Swaps in an antibody Fv against a ribosomal subunit interface protein

Target, the ribosomal subunit interface protein from Chitinophagaceae: MNLHIESPHKDHMQIPEPLIQKKFEHFDKLYDHIEYCNVVLYKENSDIKNACFIEASMKVPRNTLFSSNRAISFELALDKVVNDLESQLRRYKDKLREVR

Starting Fv and first parent, numbered sequentially along each chain: VH: EVQLVQSGAEVKKPGSSVKVSCKASGYTDDNYLISWVRQAPGQGLEWMGEIWFFTGPTYYAQKFQGRVTITADESTSTAYMELSSLRSEDTAVYYCARADEQYGGNIFYWGQGTLVTVSS VL: NFMLTQPHSVSESPGKTVTISCTRSSGSMYKKELQWYQQRPGSAPTTVIYRGDKRLSGVPDRFSGSIDSSSNSASLTISGLKTEDEADYYCQSYDSSSKVYVFGGGTKLTVL

Co-folded model of the target and the binder:
């Protein structure tokens, strides 16, 4: 799928884009109709612990799945967001099977 | 524009349950959060829990865990909050609200509120 | 869990400026997770400020929000007070790491 990564405060230098891409490649194996994903990295204040934010959206047919989290590192926040999006995507797929 | 319309006021006896409905109108194809917030007379706002409307995960405030059940019916665009084992302290106005996690958990839309009175 | 503490009431004259504080008891106050709501008697709350300092569309620019990390607090400032500003004001935080919402105790604003 198309993956867009942005950091309004250039905080993405703390986590390589290939790592984000690797984590999100897993979703293509789960569902082949993901249109695009957006990932935003933000750090509130460099002095404050637990302030690495990840916000992500996943566009699927007629729906947008969203997750955000914060942690002491972007890697940990990314893991939480990816796990949440996977759970939502699996439930979205289950709903498609039920409604038909 | 989204509007949230709740079911009418209810009077309940201690020990019973109440189920409040919240019908969303406007654009409802996206997955969104419906949150439930109550306000006892003369008191502040108290978060009870929420549900991702389409995908179904629920989150509950610890205080209400075990007594509250939040559900959604996508076919009617309606969310429900059921509170069991009612006590007089549960007398409150119950609000449904559309929360938006991408805006920091902001609640953009509030229902009109449903008064639940618990008396013997 | 954490608490958000607000003054019980504040008052000020029309045309003046008032500031309502909101202090977080444990953990850091995060601007992106902080909102302010206005509630008039008999009505549902409405958003004034979200993400710490952003006004919701249609909210007058005399309303502003800020965060002071040194005191671990947020402030809602209302300048040019009008009698229609008389309401209860709540801060609210969303903890995205635990998915918990916390409301402050509320502040009654009186405009005299």

All structures and outcomes here are computed predictions about the binding interface, not measurements.

1. Heavy-chain Trp52 rests on target Phe66, light-chain Lys31 hydrogen-bonds through its backbone to target Glu44, and light-chain Lys99 bonds to the backbone of target Ser68. What does heavy-chain Trp52Phe with light-chain Lys31Tyr/Lys99Thr do to affinity? Prediction: It lowers it sharply, and the parent stays. No reliable bound arrangement emerges, and no single swap can be blamed.

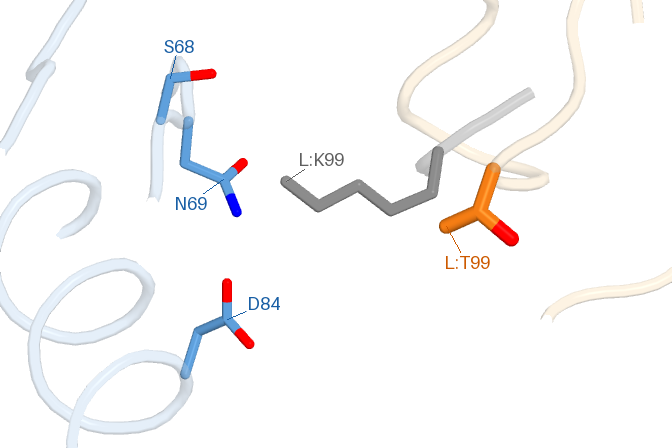
Light-chain Lys99Thr on the parent's pose, with the old side chain gray, the new one orange, and target Ser68, Asn69 and Asp84 blue. In every panel, a dashed line is a polar contact in that particular model; a bond that most other predictions lack is treated as absent in the text.

2. Light-chain Lys32 lies against target Tyr42 and forms a salt bridge with target Glu55. After Lys32Leu, does binding go down? Prediction: Yes, steeply, and the swap is dropped. The variant cannot be placed with confidence, plausibly because leucine offers Glu55 no positive charge.

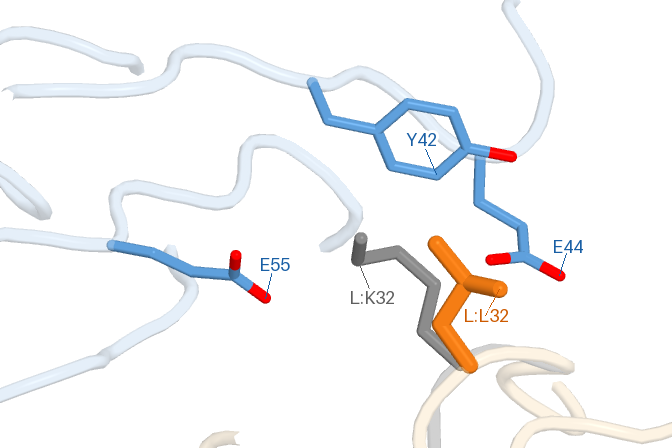
Light-chain Lys32Leu on the parent's pose, beside target Tyr42, Glu44 and Glu55.

3. Light-chain Lys32His replaces the same partner of target Tyr42 and Glu55. Does it strengthen or weaken binding? Prediction: It weakens it greatly, so lysine stays. The binding geometry is again uncertain. Histidine is shorter and mostly neutral, so it probably cannot maintain the salt bridge.

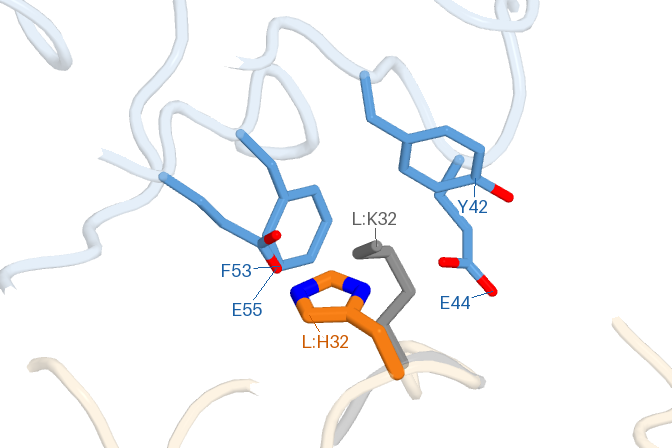
Light-chain Lys32His on the parent's pose, beside target Tyr42, Glu44, Phe53 and Glu55.

4. Light-chain Tyr30 nestles among target Glu44, Ile48, Ala51, Phe53 and Arg70, and hydrogen-bonds to the target backbone at Lys49 and Asn50. Would Tyr30Asn tighten or loosen the grip? Prediction: It would loosen it severely, and the parent stays. No dependable complex emerges. Asparagine is probably too small to fill the ring's space or reach that backbone.

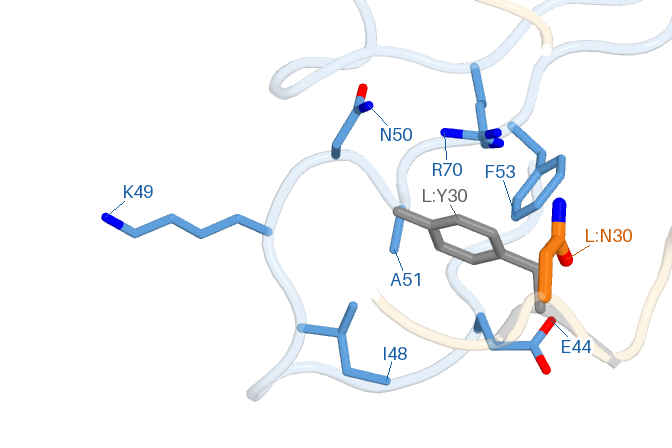
Light-chain Tyr30Asn on the parent's pose, among target Glu44, Ile48, Ala51, Phe53 and Arg70.

5. Heavy-chain Asn31 hydrogen-bonds to target Asn63 and Gln88, heavy-chain Gly105 has no lasting contact, and light-chain Ser28 grazes target Ile48. What does heavy-chain Asn31Ser/Gly105Leu with light-chain Ser28Gly do to the interaction? Prediction: It tightens it, and this variant becomes the parent. Heavy-chain Ser31 bonds to the backbone of target Thr64, heavy-chain Leu105 meets target Phe66, and light-chain Gly28 remains peripheral. Elsewhere, light-chain Lys99 gains a salt bridge to target Asp84, while heavy-chain Glu101 and Gln102 give up contacts. The new hydrophobic and polar pairings may both help, but no swap is isolated.

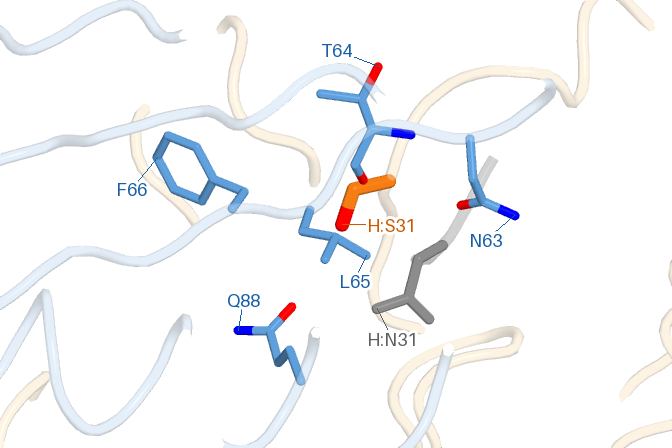
Heavy-chain Asn31Ser with target Asn63, Thr64 and Gln88.

6. Heavy-chain Pro57 rests on target Arg91, heavy-chain Gly104 skims target Glu55, and light-chain Ser96 brushes target Ser68 through Arg70. True or false: heavy-chain Pro57Glu/Gly104Asn with light-chain Ser96Asn favors binding? Prediction: False; it disfavors binding and is dropped. Heavy-chain Glu57 gains a salt bridge to target Arg91, and light-chain Asn96 bonds to the backbone of target Ser68. However, heavy-chain Phe54 leaves target Tyr92 and Lys95, and heavy-chain Thr55 leaves target Gln88. That lost helix packing may outweigh the polar gains.

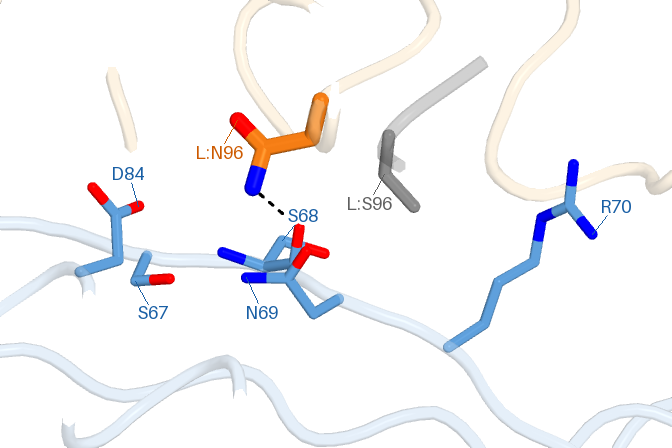
Light-chain Ser96Asn with target Ser68, Asn69 and Arg70.

7. Light-chain Lys32 now touches target Tyr42, Phe53 and Glu55, keeps its salt bridge, and bonds through its backbone to target Glu44. What does Lys32Arg do to affinity? Prediction: It raises it, giving a new parent. Arginine retains the aromatic contacts, backbone bond and salt bridge. No added contact explains the gain, though its flat, charged tip may better suit these aromatic and acidic neighbors.

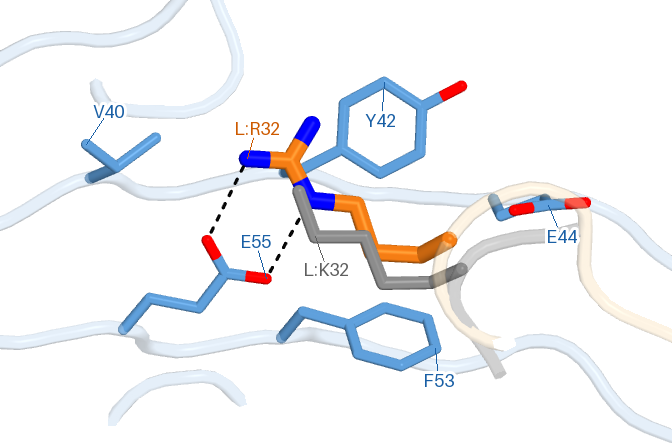
Light-chain Lys32Arg with target Tyr42, Glu44, Phe53 and Glu55.

8. Light-chain Tyr30 sits against target Glu44, Ala51, Phe53 and Arg70 and bonds to the backbone of target Lys49. Does binding fall after Tyr30His? Prediction: Yes, it falls, so tyrosine stays. Histidine hydrogen-bonds to target Asp47 and Arg70 but abandons the other contacts, and light-chain Arg32 loses its bond to target Glu44. The smaller ring seems to anchor this loop less well.

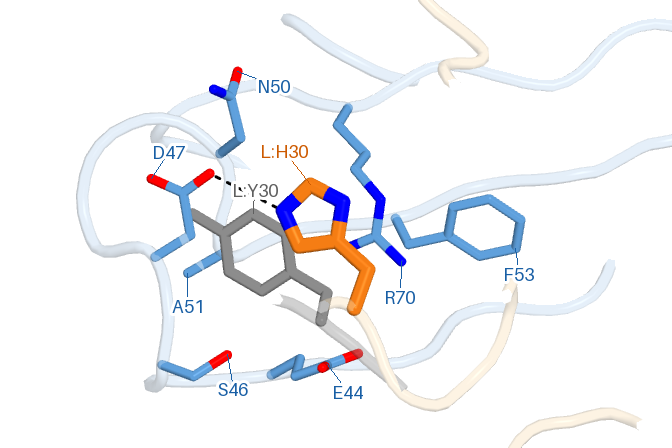
Light-chain Tyr30His with target Glu44, Asp47, Ala51, Phe53 and Arg70.

9. Heavy-chain Tyr32 leans on target Phe66. Does Tyr32Leu strengthen or weaken binding? Prediction: Neither; binding stays about the same, and the parent is kept. Leucine makes no persistent contact, suggesting that this particular touch on Phe66 is dispensable.

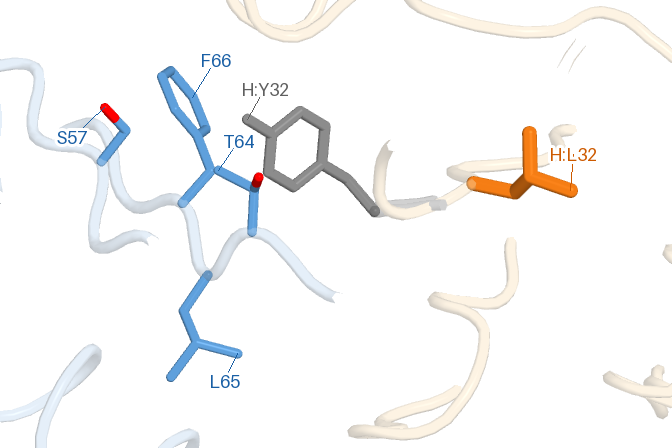
Heavy-chain Tyr32Leu with target Thr64, Leu65 and Phe66.

10. Light-chain Arg32 contacts target Tyr42, Glu44 and Phe53 and pairs with target Glu55. Would Arg32Leu tighten or loosen the grip? Prediction: It would loosen it greatly, so arginine stays. No trustworthy placement is found, which again suggests that hydrophobic bulk cannot replace the charge.

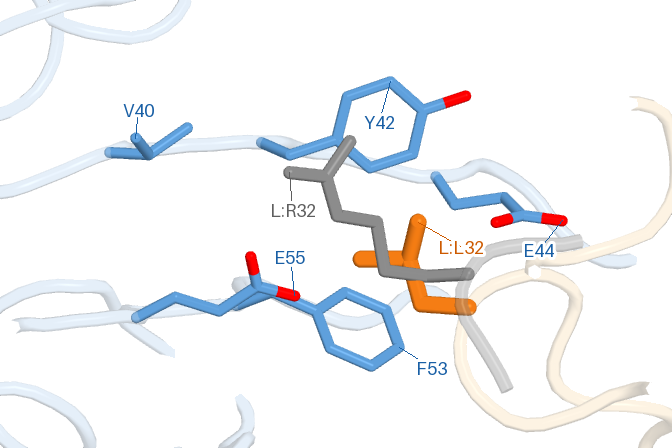
Light-chain Arg32Leu on the parent's pose, beside target Tyr42, Glu44, Phe53 and Glu55.

11. Heavy-chain Asp29 grazes target Arg62 and Asn63, light-chain Arg32 pairs with target Glu55, and light-chain Tyr101 has no stable contact. What does heavy-chain Asp29Phe with light-chain Arg32Leu/Tyr101Leu do to the interaction? Prediction: It loosens it drastically, and the parent stands. The bound arrangement is unresolved. Light-chain Arg32Leu is very damaging alone, so it could account for the result.

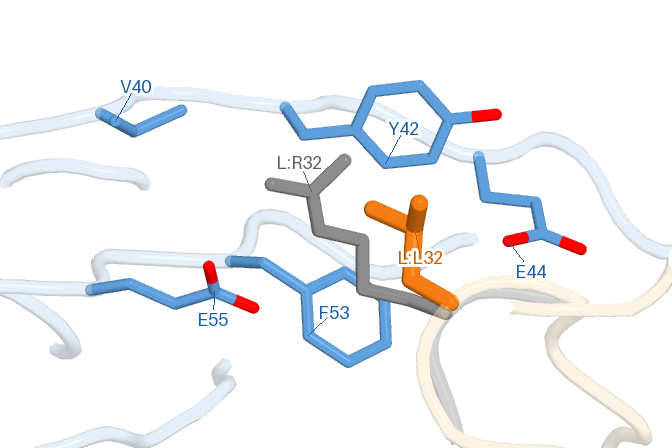
Light-chain Arg32Leu on the parent's pose, near target Val40, Tyr42, Phe53 and Glu55.

12. Heavy-chain Gly56 skims target Arg91, light-chain Arg51 forms a salt bridge with target Glu55, and light-chain Ser96 bonds to the backbone of target Arg70. True or false: heavy-chain Gly56Trp with light-chain Arg51Phe/Ser96Tyr favors binding? Prediction: False; it strongly disfavors binding and is discarded. The tryptophan reaches target Lys95 and the tyrosine covers target Ser68 through Arg70, but the salt bridge disappears, as do light-chain bonds to target Glu44 and Asp47. Added aromatic surface apparently cannot repay these losses, though each swap's share is unknown.

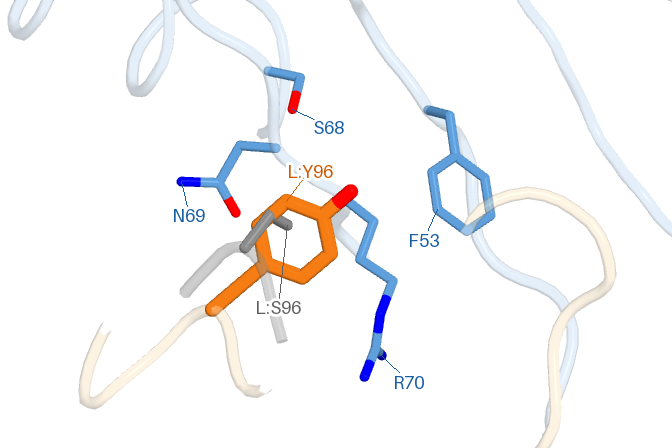
Light-chain Ser96Tyr with target Phe53, Ser68, Asn69 and Arg70.

13. Heavy-chain Gly104, light-chain Met29 and light-chain Ser97 only brush target Phe66, Glu44 and Asn69, respectively. What does heavy-chain Gly104Pro with light-chain Met29Ile/Ser97Pro do to affinity? Prediction: It raises it, and this variant becomes the parent. Heavy-chain Pro104 settles on target Phe66 and light-chain Pro97 on target Arg70, while the isoleucine remains marginal. Heavy-chain Thr55 trades target Gln88 for Tyr92. The prolines may add packing and stiffen their loops, but the credit belongs to the set.

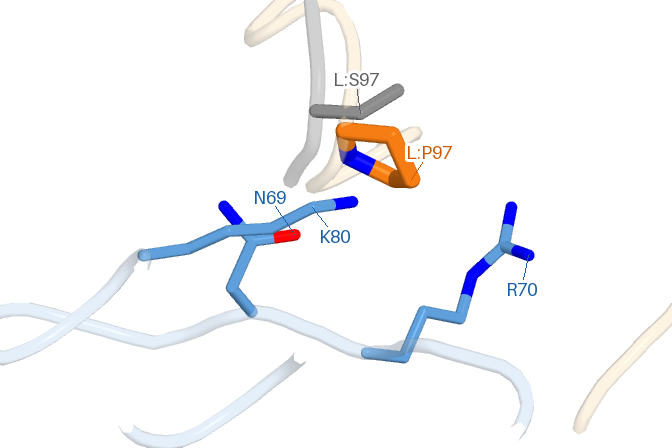
Light-chain Ser97Pro with target Asn69, Arg70 and Lys80.

14. Heavy-chain Ser31 touches target Asn63 and bonds to the backbone of target Thr64. Does binding drop after Ser31Asn? Prediction: No, it stays roughly level, and serine is kept. Asparagine preserves these contacts and adds a backbone bond to target Asn63, while heavy-chain Thr55 leaves target Leu65. Either small polar residue appears adequate.

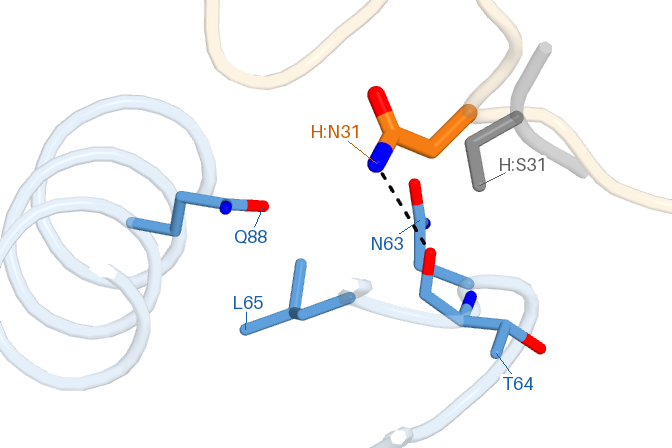
Heavy-chain Ser31Asn with target Asn63, Thr64, Leu65 and Gln88.

15. Light-chain Gly27 grazes target Ile48. Light-chain Tyr30 and Glu33 both lie against target Phe53 and Arg70, the glutamate forming a salt bridge with that arginine. Does Gly27Asn/Tyr30His/Glu33Tyr strengthen or weaken binding? Prediction: It weakens it greatly, and the parent stays. No convincing complex emerges. Tyr30His is unfavorable alone, and removing the salt bridge may compound the harm.

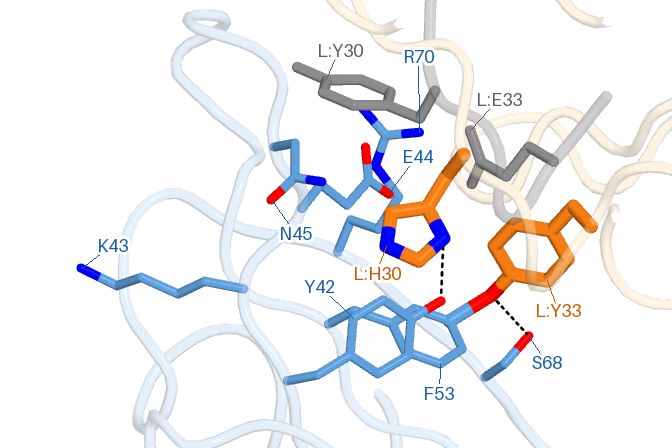
Light-chain Tyr30His/Glu33Tyr with target Tyr42, Glu44, Phe53, Ser68 and Arg70.

16. Light-chain Arg32 lies against target Tyr42, Phe53 and Glu55, with its salt bridge and backbone bond intact. Would Arg32Asn tighten or loosen the grip? Prediction: It would loosen it severely, so arginine stays. The variant has no reliable placement. A short, neutral side chain seems insufficient even when polar.

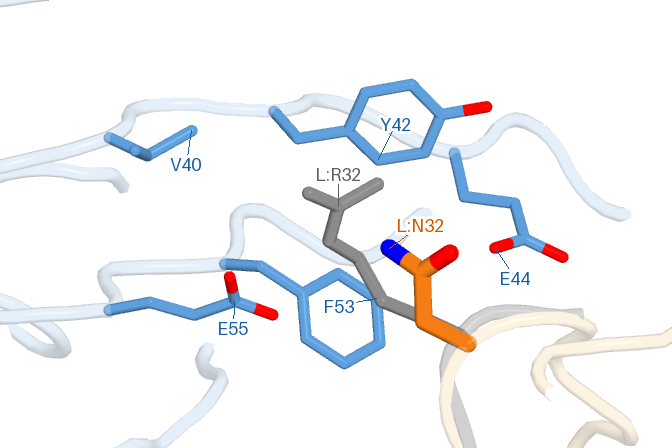
Light-chain Arg32Asn on the parent's pose, beside target Tyr42, Glu44, Phe53 and Glu55.

17. Heavy-chain Pro104 rests on target Phe66, light-chain Lys31 contacts target Glu44, and light-chain Glu33 pairs with target Arg70. What does heavy-chain Pro104Arg with light-chain Lys31Ser/Glu33Tyr do to the interaction? Prediction: It loosens it greatly, and the parent is kept. The new arginine touches target Thr64 and Phe66, the serine bonds to target Glu44, and the tyrosine bonds to target Glu55 and Ser68. Yet the glutamate's salt bridge is gone, and light-chain Tyr30 and Arg32 lose hydrogen bonds. Disturbance of this loop is a plausible cause, though no swap is isolated.

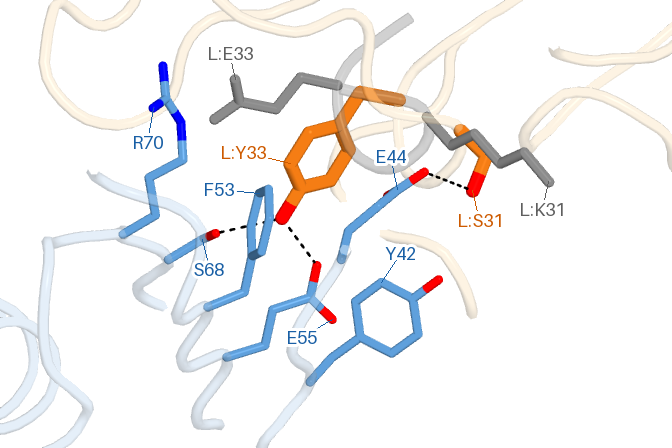
Light-chain Lys31Ser/Glu33Tyr with target Glu44, Phe53, Glu55, Ser68 and Arg70.

The best design overall is variant 13, predicted to bind far better than the start: VH: EVQLVQSGAEVKKPGSSVKVSCKASGYTDDSYLISWVRQAPGQGLEWMGEIWFFTGPTYYAQKFQGRVTITADESTSTAYMELSSLRSEDTAVYYCARADEQYPLNIFYWGQGTLVTVSS VL: NFMLTQPHSVSESPGKTVTISCTRSSGGIYKRELQWYQQRPGSAPTTVIYRGDKRLSGVPDRFSGSIDSSSNSASLTISGLKTEDEADYYCQSYDSPSKVYVFGGGTKLTVL

It carries heavy-chain Asn31Ser/Gly104Pro/Gly105Leu and light-chain Ser28Gly/Met29Ile/Lys32Arg/Ser97Pro.

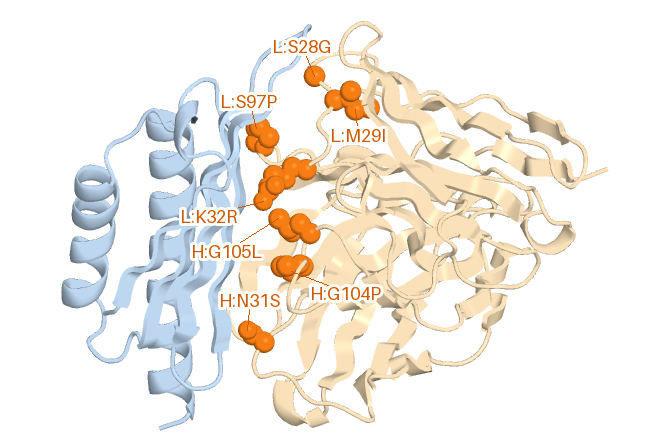
The whole final complex, with the target pale blue, the binder pale orange and side chains that differ from the start as orange spheres.

The predictions most clearly favor a first light-chain loop matched to the target's strands. Light-chain position 32 needs a long, positive side chain beside target Tyr42, Phe53 and Glu55, with arginine ahead of lysine. Light-chain position 30 favors tyrosine, which combines broad packing with a bond to the target backbone. The salt bridges from light-chain Glu33 to target Arg70 and from light-chain Arg51 to target Glu55 also look worth keeping, although that evidence comes from combined swaps.

Other favored features, likewise seen only in combination, are nonpolar heavy-chain Trp52, Pro104 and Leu105 around target Phe66, heavy-chain Phe54 against the target helix, and light-chain Pro97 on target Arg70. Heavy-chain position 31 accepts serine or asparagine, and heavy-chain position 32 tyrosine or leucine. The predictions argue against neutral residues at light-chain position 32, smaller ones at light-chain position 30, and new contacts gained at the cost of established salt bridges or helix packing.